# Editing an antibody against a Zixibacteria T9SS domain protein

The target is a T9SS C-terminal target domain-containing protein from a candidate division Zixibacteria bacterium.

Target sequence, possibly a single domain: MAESFRLSASPNPFNPATAVGYRLPAPGHVSLRVYDTAGREVKTLVDGWKEAGSHEAIFDGSGLASGVYLVRMEAGAFTATRKMVLLK

Starting antibody Fv, numbered sequentially along each chain: VH: QVQLVESGGGLVQPGRSLRLSCAASGFTFSSYDMHWVRQVPGKGLEWVSGIKKTRGAAVYADFVKGRFTIARDNAKNSLFLQMNSLRAEDTALYYCAKEEPLRGDIIIGMDVWGQGTTVTVSS VL: AIQMTQSPSSLSASVGDRVTITCRTSQTITVNLNWYQQKPGKAPKLLIYDISSLYSGVPSRFSGSGYGTDFTLTISSLQPEDFATYFCQQTEMTPYAFGQGTKVEIK

Folding the sequences together gives this model.
């Protein structure tokens, strides 16, 4: 049970949507935000309390330009970043 | 000129404590995440701890958890590492480092380092 | 924590040689993989960030590449001032980690 934190996105590259998977070893507050390469936030996927275990949020890139996006997870002291590539 | 200067190192016996300080100048200290990195002579770099720019969320390497506490005083442009229950394997040169973002990027690495302060833990 | 393993641990090369240093990671790194240069008695200097981006003031003979868990620092034409130890670092996920270093010696 006591699993590590995880952050992933699949498919990647994606069009127009990808599933952002994350895992918490204990219940807590999580933020999951998507940025462009200029550091501008384009979407907040999660900002709230979550139970321990695996979770998933959809990033829908409809209406966004093809290119690189970064998803950043923050949960207490844990942080992680993953690159996602939108190919339309 | 951007500068970090560490102090507080010295020779201590196992089980004792030391408090390291890092004085920052030449940049807006409160706008940057800060880190401690150590290096044992003849070995590589080992990340010890980091602290967020405001509100001080702190993260530690697994080997350090419970024994060291990172802190910052933004009014005094100062970073600290309280090291308790010191062990011989904590003997190292301790660097203070500034994390540099790139035009709103989340993380690009540590662009400014001090010269380090030496901690020796020996009977 | 993500383990970072560099190879080789040390190497000797002549001025003008192409030098390649590798960094393998225990988990996928997608963007935040950095390289540092450290000369004896000095603090590390940032060379490469985000796998392949040159930090300000770094000579163009340095380049970075990689995908997944395999990353490379290349010096295209080694110069006398490149005598140093090189470290990879991930900042993609806390806790951060450095590789153990690669010492480059000039013949």
């Amino acid at each position: 049970m006591a699993e590590s934190f995880r952050l992933s996105a699949s498919p990647n590259p994606f069009n127009p949507a990808t599933a952002v998977g994350y895992r918490l070893p204990a219940p807590g507050h999580v933020s999951l935000r998507v940025y462009d390469t200029a550091g501008r936030e384009v979407k907040t996927l999660v900002d709230g309390w979550k139970e321990a275990g695996s979770h998933e949020a959809i990033f829908d890139g409809s209406g966004l330009a093809s290119g690189v996006y970064l998803v950043r997870m923050e949960a207490g002291a844990f942080t992680a970043t993953r690159k996602m590539v939108l190919l339309k | 000129q951007v500068q970090l200067v560490e102090s507080g190192g010295g020779l201590v016996q196992p089980g004792r404590s030391l408090r390291l300080s890092c004085a920052a100048s030449g940049f807006t200290f409160s706008s940057y995440d800060m880190h401690w990195v150590r290096q044992v002579p003849g070995k590589g770099l080992e990340w010890v701890s980091g602290i967020k720019k405001t509100r001080g969320a702190a993260v530690y390497a697994d080997f350090v958890k419970g024994r060291f506490t990172i802190a910052r005083d933004n009014a005094k442009n100062s970073l600290f590492l309280q090291m308790n229950s010191l062990r011989a394997e904590d003997t190292a040169l301790y660097y203070c480092a500034k994390e540099e973002p790139l035009r709103g990027d989340i993380i690009i690495g540590m662009d400014v380092w001090g010269q380090g302060t030496t901690v020796t833990v020996s009977s | 924590a993500i383990q970072m393993t560099q190879s080789p641990s040390s190497l000797s090369a002549s001025v003008g040689d192409r030098v390649t240093i590798t960094c393998r990671t225990s988990q996928t790194i997608t963007v935040n993989l950095n390289w540092y240069q450290q000369k004896p008695g000095k603090a590390p200097k940032l060379l490469i960030y985000d796998i392949s981006s040159l930090y300000s003031g770094v000579p163009s003979r340095f380049s970075g590449s990689g995908y997944g868990t395999d990353f490379t620092l290349t010096i295209s034409s080694l110069q006398p001032e490149d005598f140093a130890t090189y470290f990879c670092q991930q900042t993609e996920m806390t806790p951060y980690a450095f590789g153990q270093g690669t010492k480059v010696e000039i013949k």

All structures and binding changes here are computational predictions, not experimental observations.

## Variant 1: heavy K52R, light E92R

With heavy K52R and light E92R, the binder is predicted to bind far less tightly than its parent sequence, the starting design. Light E92, in CDR-L3, forms a salt bridge with target R82, and arginine would turn that attraction into repulsion. Heavy R52, in CDR-H2, keeps a positive charge where lysine already sits near target R72. Either could matter, but the variant has no reliable modelled pose to check.

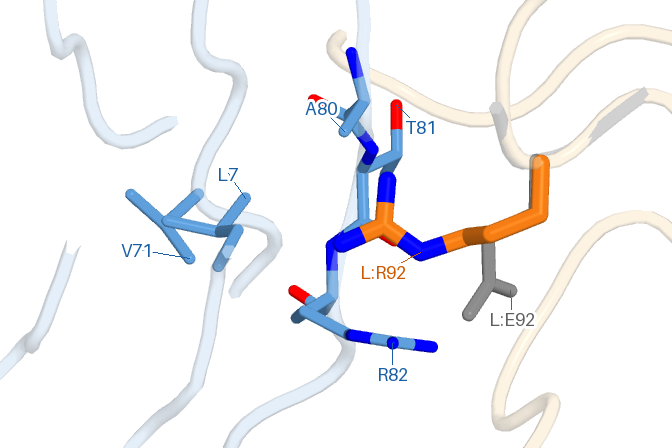
Light E92R overlaid on the parent's pose near target T81 and R82, with the old side chain gray, the new one orange and the target blue. These views use one predicted model apiece and draw its polar contacts as dashes; the text goes by what most predictions agree on, which may be fewer bonds.

## Variant 2: heavy G104H, light T94L

Under heavy G104H and light T94L, predicted affinity falls sharply, and the binder's placement becomes uncertain. Light T94 hydrogen-bonds to the backbone of target A77 and T79, and leucine has no hydroxyl to offer. Heavy G104, in CDR-H3, skims target A38 and G39, where histidine may be too bulky.

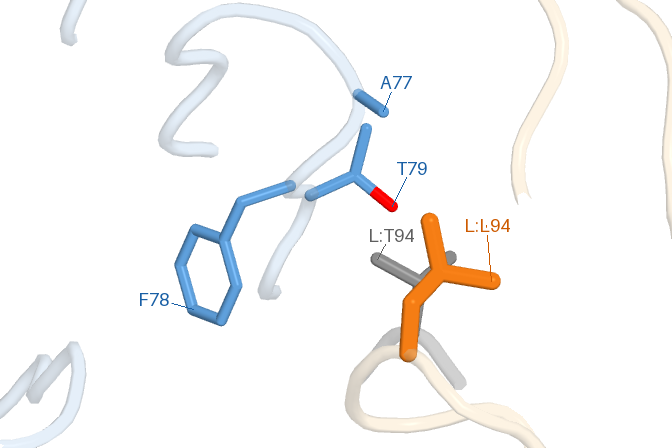
Light T94L overlaid on the parent's pose beside target A77, F78 and T79.

## Variant 3: heavy R103L, heavy I107T

Heavy R103L with I107T appears highly detrimental to predicted binding, leaving no dependable pose. In the parent sequence, heavy R103 only grazes target A38 and G39, and heavy I107 grazes target R72. Such light contacts do not explain the loss, though the edits might disturb the shape of CDR-H3.

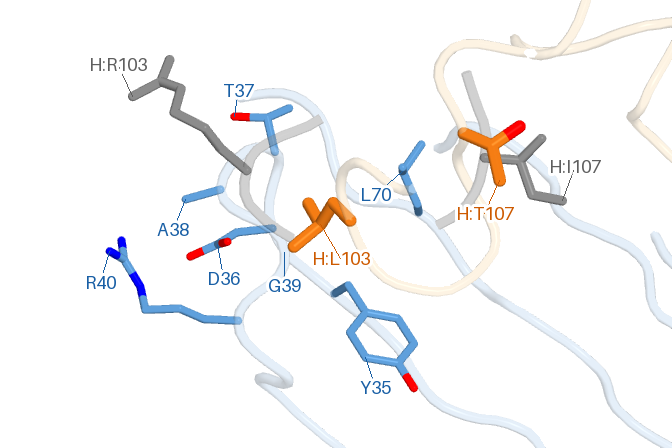
Heavy R103L and I107T overlaid on the parent's pose near target Y35, A38 and G39.

## Variant 4: heavy I106M, light M93F

The heavy I106M, light M93F variant is predicted to bind less avidly than the parent sequence. Heavy I106 rests against target Y35, whereas the more flexible methionine finds no lasting contact. Light F93 keeps target F78 and A80 and reaches R82, which light T30 now also touches. These gains may not offset the lost CDR-H3 contact.

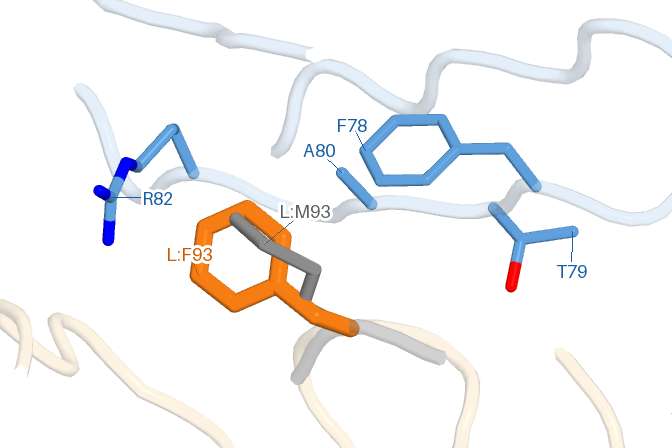
Light M93F beside target F78, A80 and R82.

## Variant 5: light M93W, light T94F

With light M93W and T94F, the modelled binder holds the target far less tightly, and its pose is unresolved. Tryptophan may crowd the spot where light M93 meets target F78 and A80. Phenylalanine, like leucine earlier, removes the hydroxyl of light T94 beside the target's backbone.

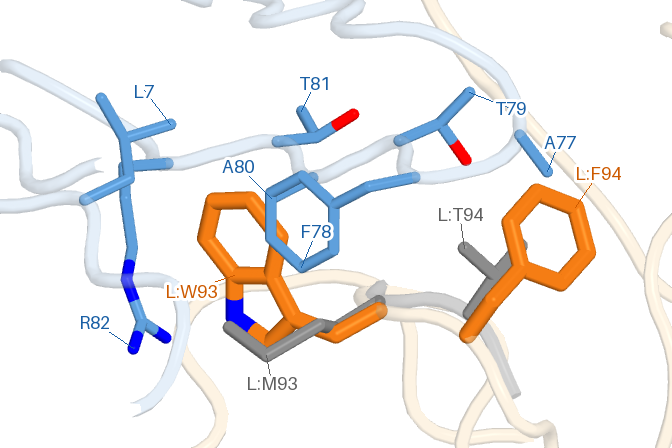
Light M93W and T94F overlaid on the parent's pose along target A77 to R82.

## Variant 6: heavy D105E, light T28S

Under heavy D105E and light T28S, computed affinity stays about level, and the parent sequence stands. Heavy D105 only brushes target T37 and G39, so little is lost when glutamate makes no consistent contact. Light S28 keeps the hydrogen bond to target R82, which uses the binder's backbone and so need not depend on threonine.

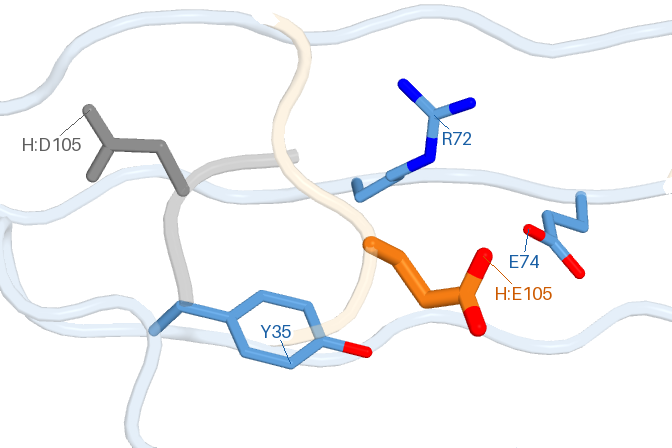
Heavy D105E near target Y35, R72 and E74, with the parent overlaid on the new pose.

## Variant 7: light T30S, light N32D

Light T30S with N32D appears very damaging to predicted binding, and no trustworthy pose emerges. Light T30, in CDR-L1, lies against target K83 and hydrogen-bonds to its backbone. Serine keeps the hydroxyl but drops a methyl group that may help the fit. Light D32 brings a charge, potentially costly to bury, where asparagine lightly touches target T81.

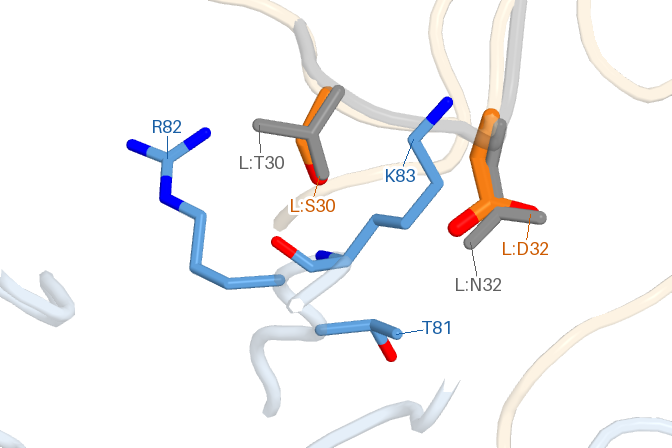
Light T30S and N32D overlaid on the parent's pose beside target T81, R82 and K83.

## Variant 8: heavy I106W, light E92M

The heavy I106W, light E92M variant is expected to bind far less avidly than the parent sequence. Methionine cannot reproduce the salt bridge from light E92 to target R82, and tryptophan may be too large for heavy I106's place against target Y35. With the pose uncertain, both explanations are inferences.

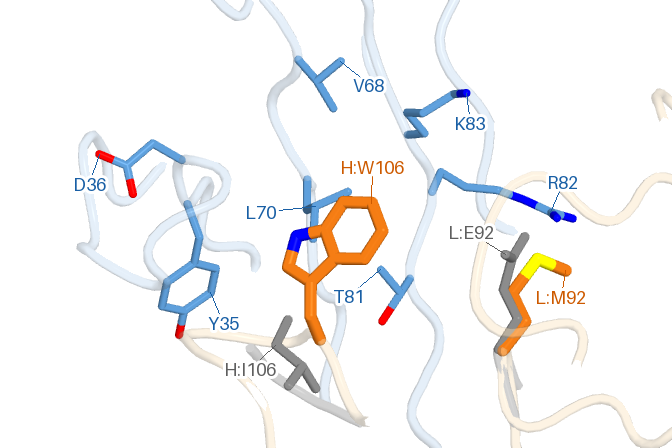
Light E92M and heavy I106W overlaid on the parent's pose near target Y35, L70, T81 and R82.

## Variant 9: heavy R103K, heavy I106F

With heavy R103K and I106F, the binder is predicted to bind much less tightly and has no well-defined placement. Lysine preserves the charge of heavy R103, at the fringe of target A38 and G39. That makes phenylalanine the likelier culprit, since it replaces a compact, branched side chain against target Y35 with a broad ring.

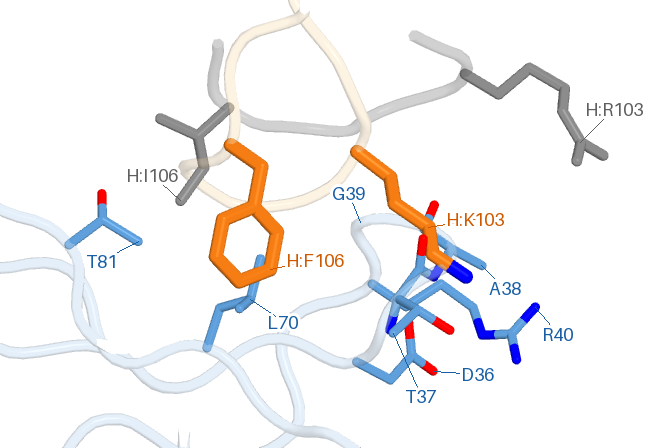
Heavy I106F and R103K overlaid on the parent's pose near target A38, G39 and L70.

## Variant 10: heavy F29L, light M93E

Under heavy F29L and light M93E, predicted affinity moves upward, and this variant becomes the parent sequence. Light E93 still lies against target F78 and A80, and its carboxylate adds a salt bridge with R82. That plausibly outweighs the loss of light T28's hydrogen bond to the same arginine. Heavy position 29, in CDR-H1, has no regular target contact before or after, though an indirect effect is possible.

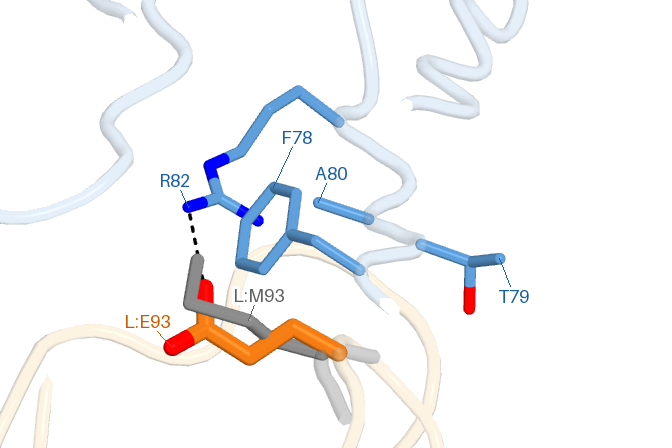
Light M93E beside target F78, A80 and R82.

## Variant 11: heavy K52L, light V31I

Heavy K52L with light V31I appears beneficial to predicted binding, and both edits carry forward. In the parent sequence, heavy K52 forms a salt bridge with target E74 but also sits near the positive R72. Leucine gives up both interactions and settles against target T79, while heavy D33 gains a salt bridge with R72. Relief of repulsion may be what helps. Light I31 keeps valine's contacts with target L70 and K83.

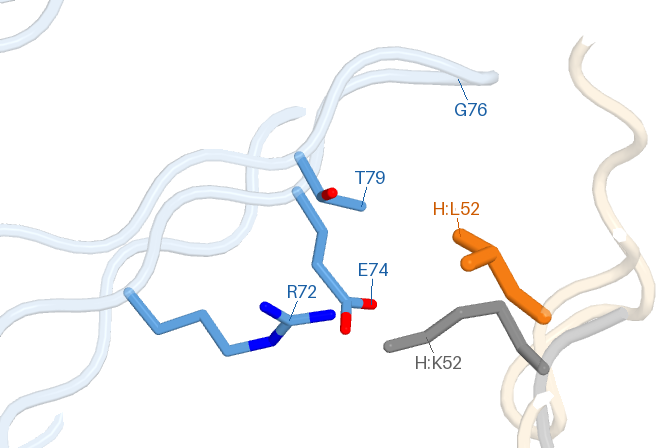
Heavy K52L among target R72, E74 and T79.

## Variant 12: heavy V59T, heavy D105G

The heavy V59T, D105G variant is predicted to bind about as well as the parent sequence, which is kept. Heavy D105 now lies against target Y35 and hydrogen-bonds to it, while glycine only skims that area. Heavy T59 loosens valine's contact with target A77, but heavy A57 moves in against that residue, perhaps compensating.

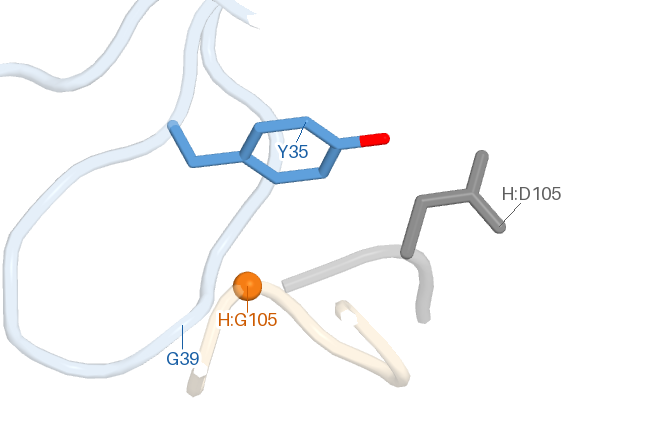
Heavy D105G near target Y35 and G39, with the parent overlaid on the new pose.

## Variant 13: heavy I108L, light N32L

With heavy I108L and light N32L, the modelled binder holds the target more tightly, giving a new parent sequence. Light L32 sits firmly against target T81, which asparagine only grazes, suggesting that a nonpolar side chain suits this spot. Heavy L108 lightly touches target R72 and T81, where isoleucine has no stable contact.

The wider interface shifts too, so neither edit earns sole credit. Heavy A57 meets target A77, heavy L102 meets target L70, and heavy D105 bonds backbone to backbone with target T37. Heavy D33 loses its salt bridge, and light I31 leaves target L70.

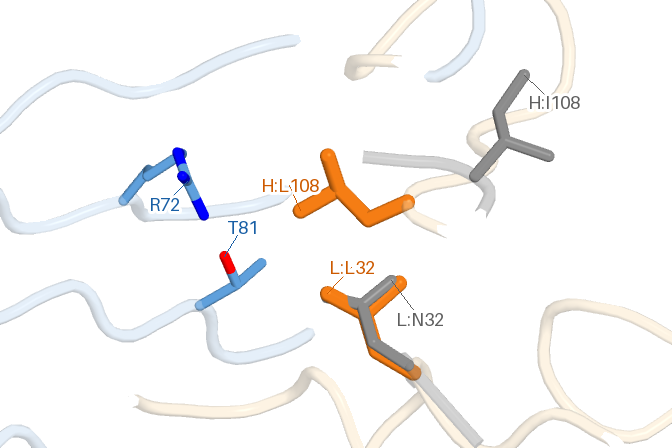
Light N32L and heavy I108L beside target R72 and T81.

## Variant 14: heavy R103S, heavy D105N

Under heavy R103S and D105N, predicted affinity is essentially unchanged, and the parent sequence stays. Heavy S103 brushes target T37, A38 and G39 just as arginine does, and heavy N105 keeps the backbone hydrogen bond with target T37. Neither contact seems to need a charge.

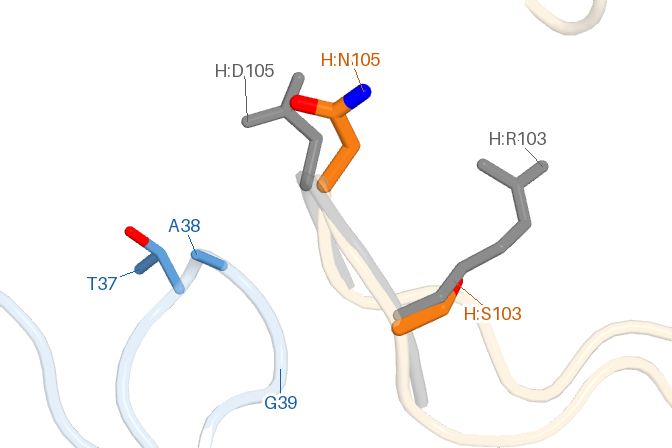
Heavy R103S and D105N along target T37, A38 and G39.

## Variant 15: heavy L108F, light E92K

Heavy L108F with light E92K appears severely detrimental to predicted binding, leaving the pose unsettled. Light E92 now holds target T81 through its backbone alone, but lysine would put a positive charge near target R82 and might disrupt light E93's salt bridge. Phenylalanine could also crowd heavy L108's place near target R72 and T81.

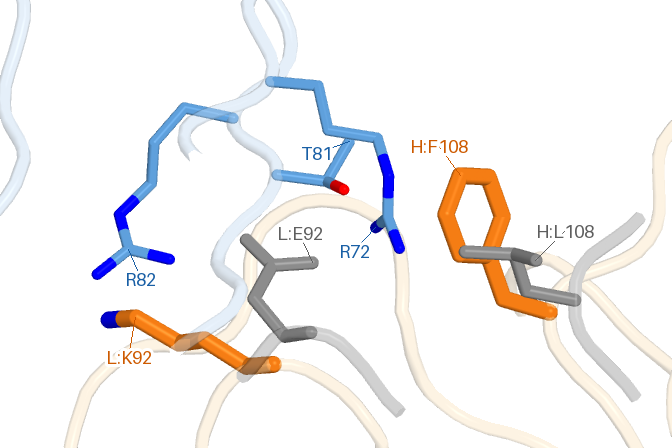
Heavy L108F and light E92K overlaid on the parent's pose near target R72, T81 and R82.

## Variant 16: heavy G104E, light T94G

The heavy G104E, light T94G variant is predicted to bind far less avidly than the parent sequence. Heavy E104 loses glycine's backbone hydrogen bond with target A38, perhaps because the loop needs glycine's flexibility. Light G94 keeps backbone bonds to target T79 but lacks threonine's hydroxyl and loses the bond to A77. A new contact between heavy R55 and target H29 does not seem to compensate.

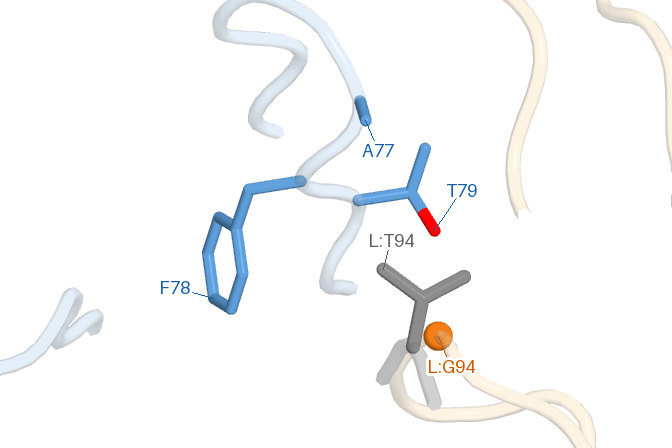
Light T94G beside target A77, F78 and T79.

## Variant 17: heavy L102Y, heavy R103D

With heavy L102Y and R103D, the binder is expected to bind less tightly. Heavy Y102 keeps target Y35 but trades L70 for R72 and T81, hydrogen-bonding to the latter. Heavy D103 stays peripheral, and heavy D33 regains its salt bridge with target R72. However, heavy G104 and D105 lose their backbone bonds to target A38 and T37, and heavy A57 leaves target A77. The new contacts seem to cost CDR-H3 its fit.

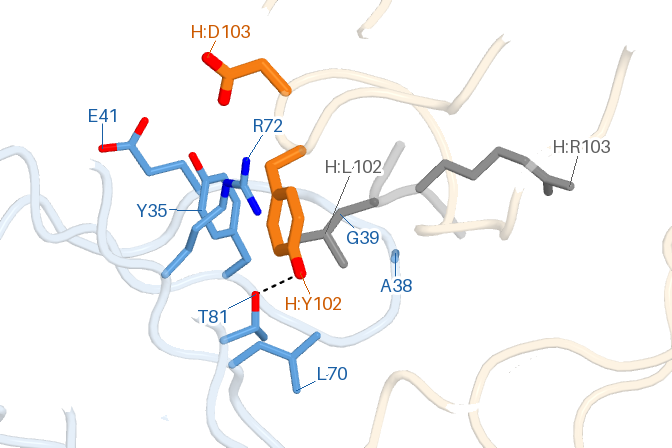
Heavy L102Y and R103D near target Y35, L70, R72 and T81.

## Variant 18: heavy L108D, light T30I

Under heavy L108D and light T30I, computed affinity drops steeply, with no convincing pose. Isoleucine lacks the hydroxyl that light T30 can offer the backbone of target K83. Heavy D108 could in principle pair with target R72, but it may instead bury a charge where leucine sits comfortably.

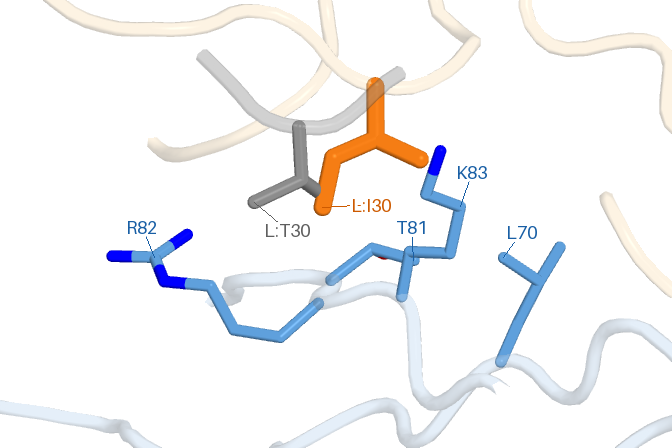
Light T30I near target T81, R82 and K83.

## What the predictions favor

The best design is variant 13, which has a confidently modelled interface and is predicted to bind far better than the start. It carries heavy F29L, K52L and I108L, with light V31I, N32L and M93E.

Final sequence: VH: QVQLVESGGGLVQPGRSLRLSCAASGFTLSSYDMHWVRQVPGKGLEWVSGILKTRGAAVYADFVKGRFTIARDNAKNSLFLQMNSLRAEDTALYYCAKEEPLRGDIILGMDVWGQGTTVTVSS VL: AIQMTQSPSSLSASVGDRVTITCRTSQTITILLNWYQQKPGKAPKLLIYDISSLYSGVPSRFSGSGYGTDFTLTISSLQPEDFATYFCQQTEETPYAFGQGTKVEIK

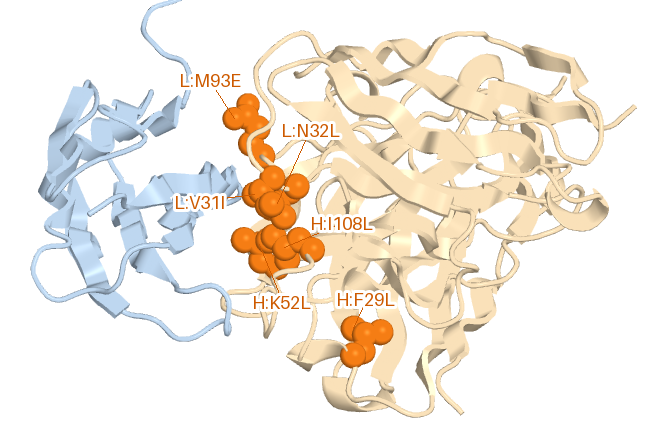
The final complex, with the target pale blue, the binder pale orange and side chains that differ from the start as orange spheres.

Because the edits come in pairs, preferences at single positions are inferences. The light chain grips the target from A77 to K83, largely through hydrogen bonds to its backbone. Here the predictions favor threonine at light 30 and 94, and glutamate at light 92 and 93, with E93 pairing with target R82. Aliphatic side chains suit light 31 and 32, against target K83 and T81.

On the heavy chain, the predictions favor leucine at 52 against target T79, with A57 and V59 covering target A77. In CDR-H3, heavy L102 and I106 share target L70, L102 also meets target Y35, and leucine suits heavy 108. Heavy G104 and D105 bond through their backbones to target A38 and T37. Glycine looks important at 104, whereas 105 accepts several side chains.

The predictions disfavor positive charge near target R72 or R82, aromatic rings in place of CDR-H3's aliphatic side chains, and replacing either anchoring threonine.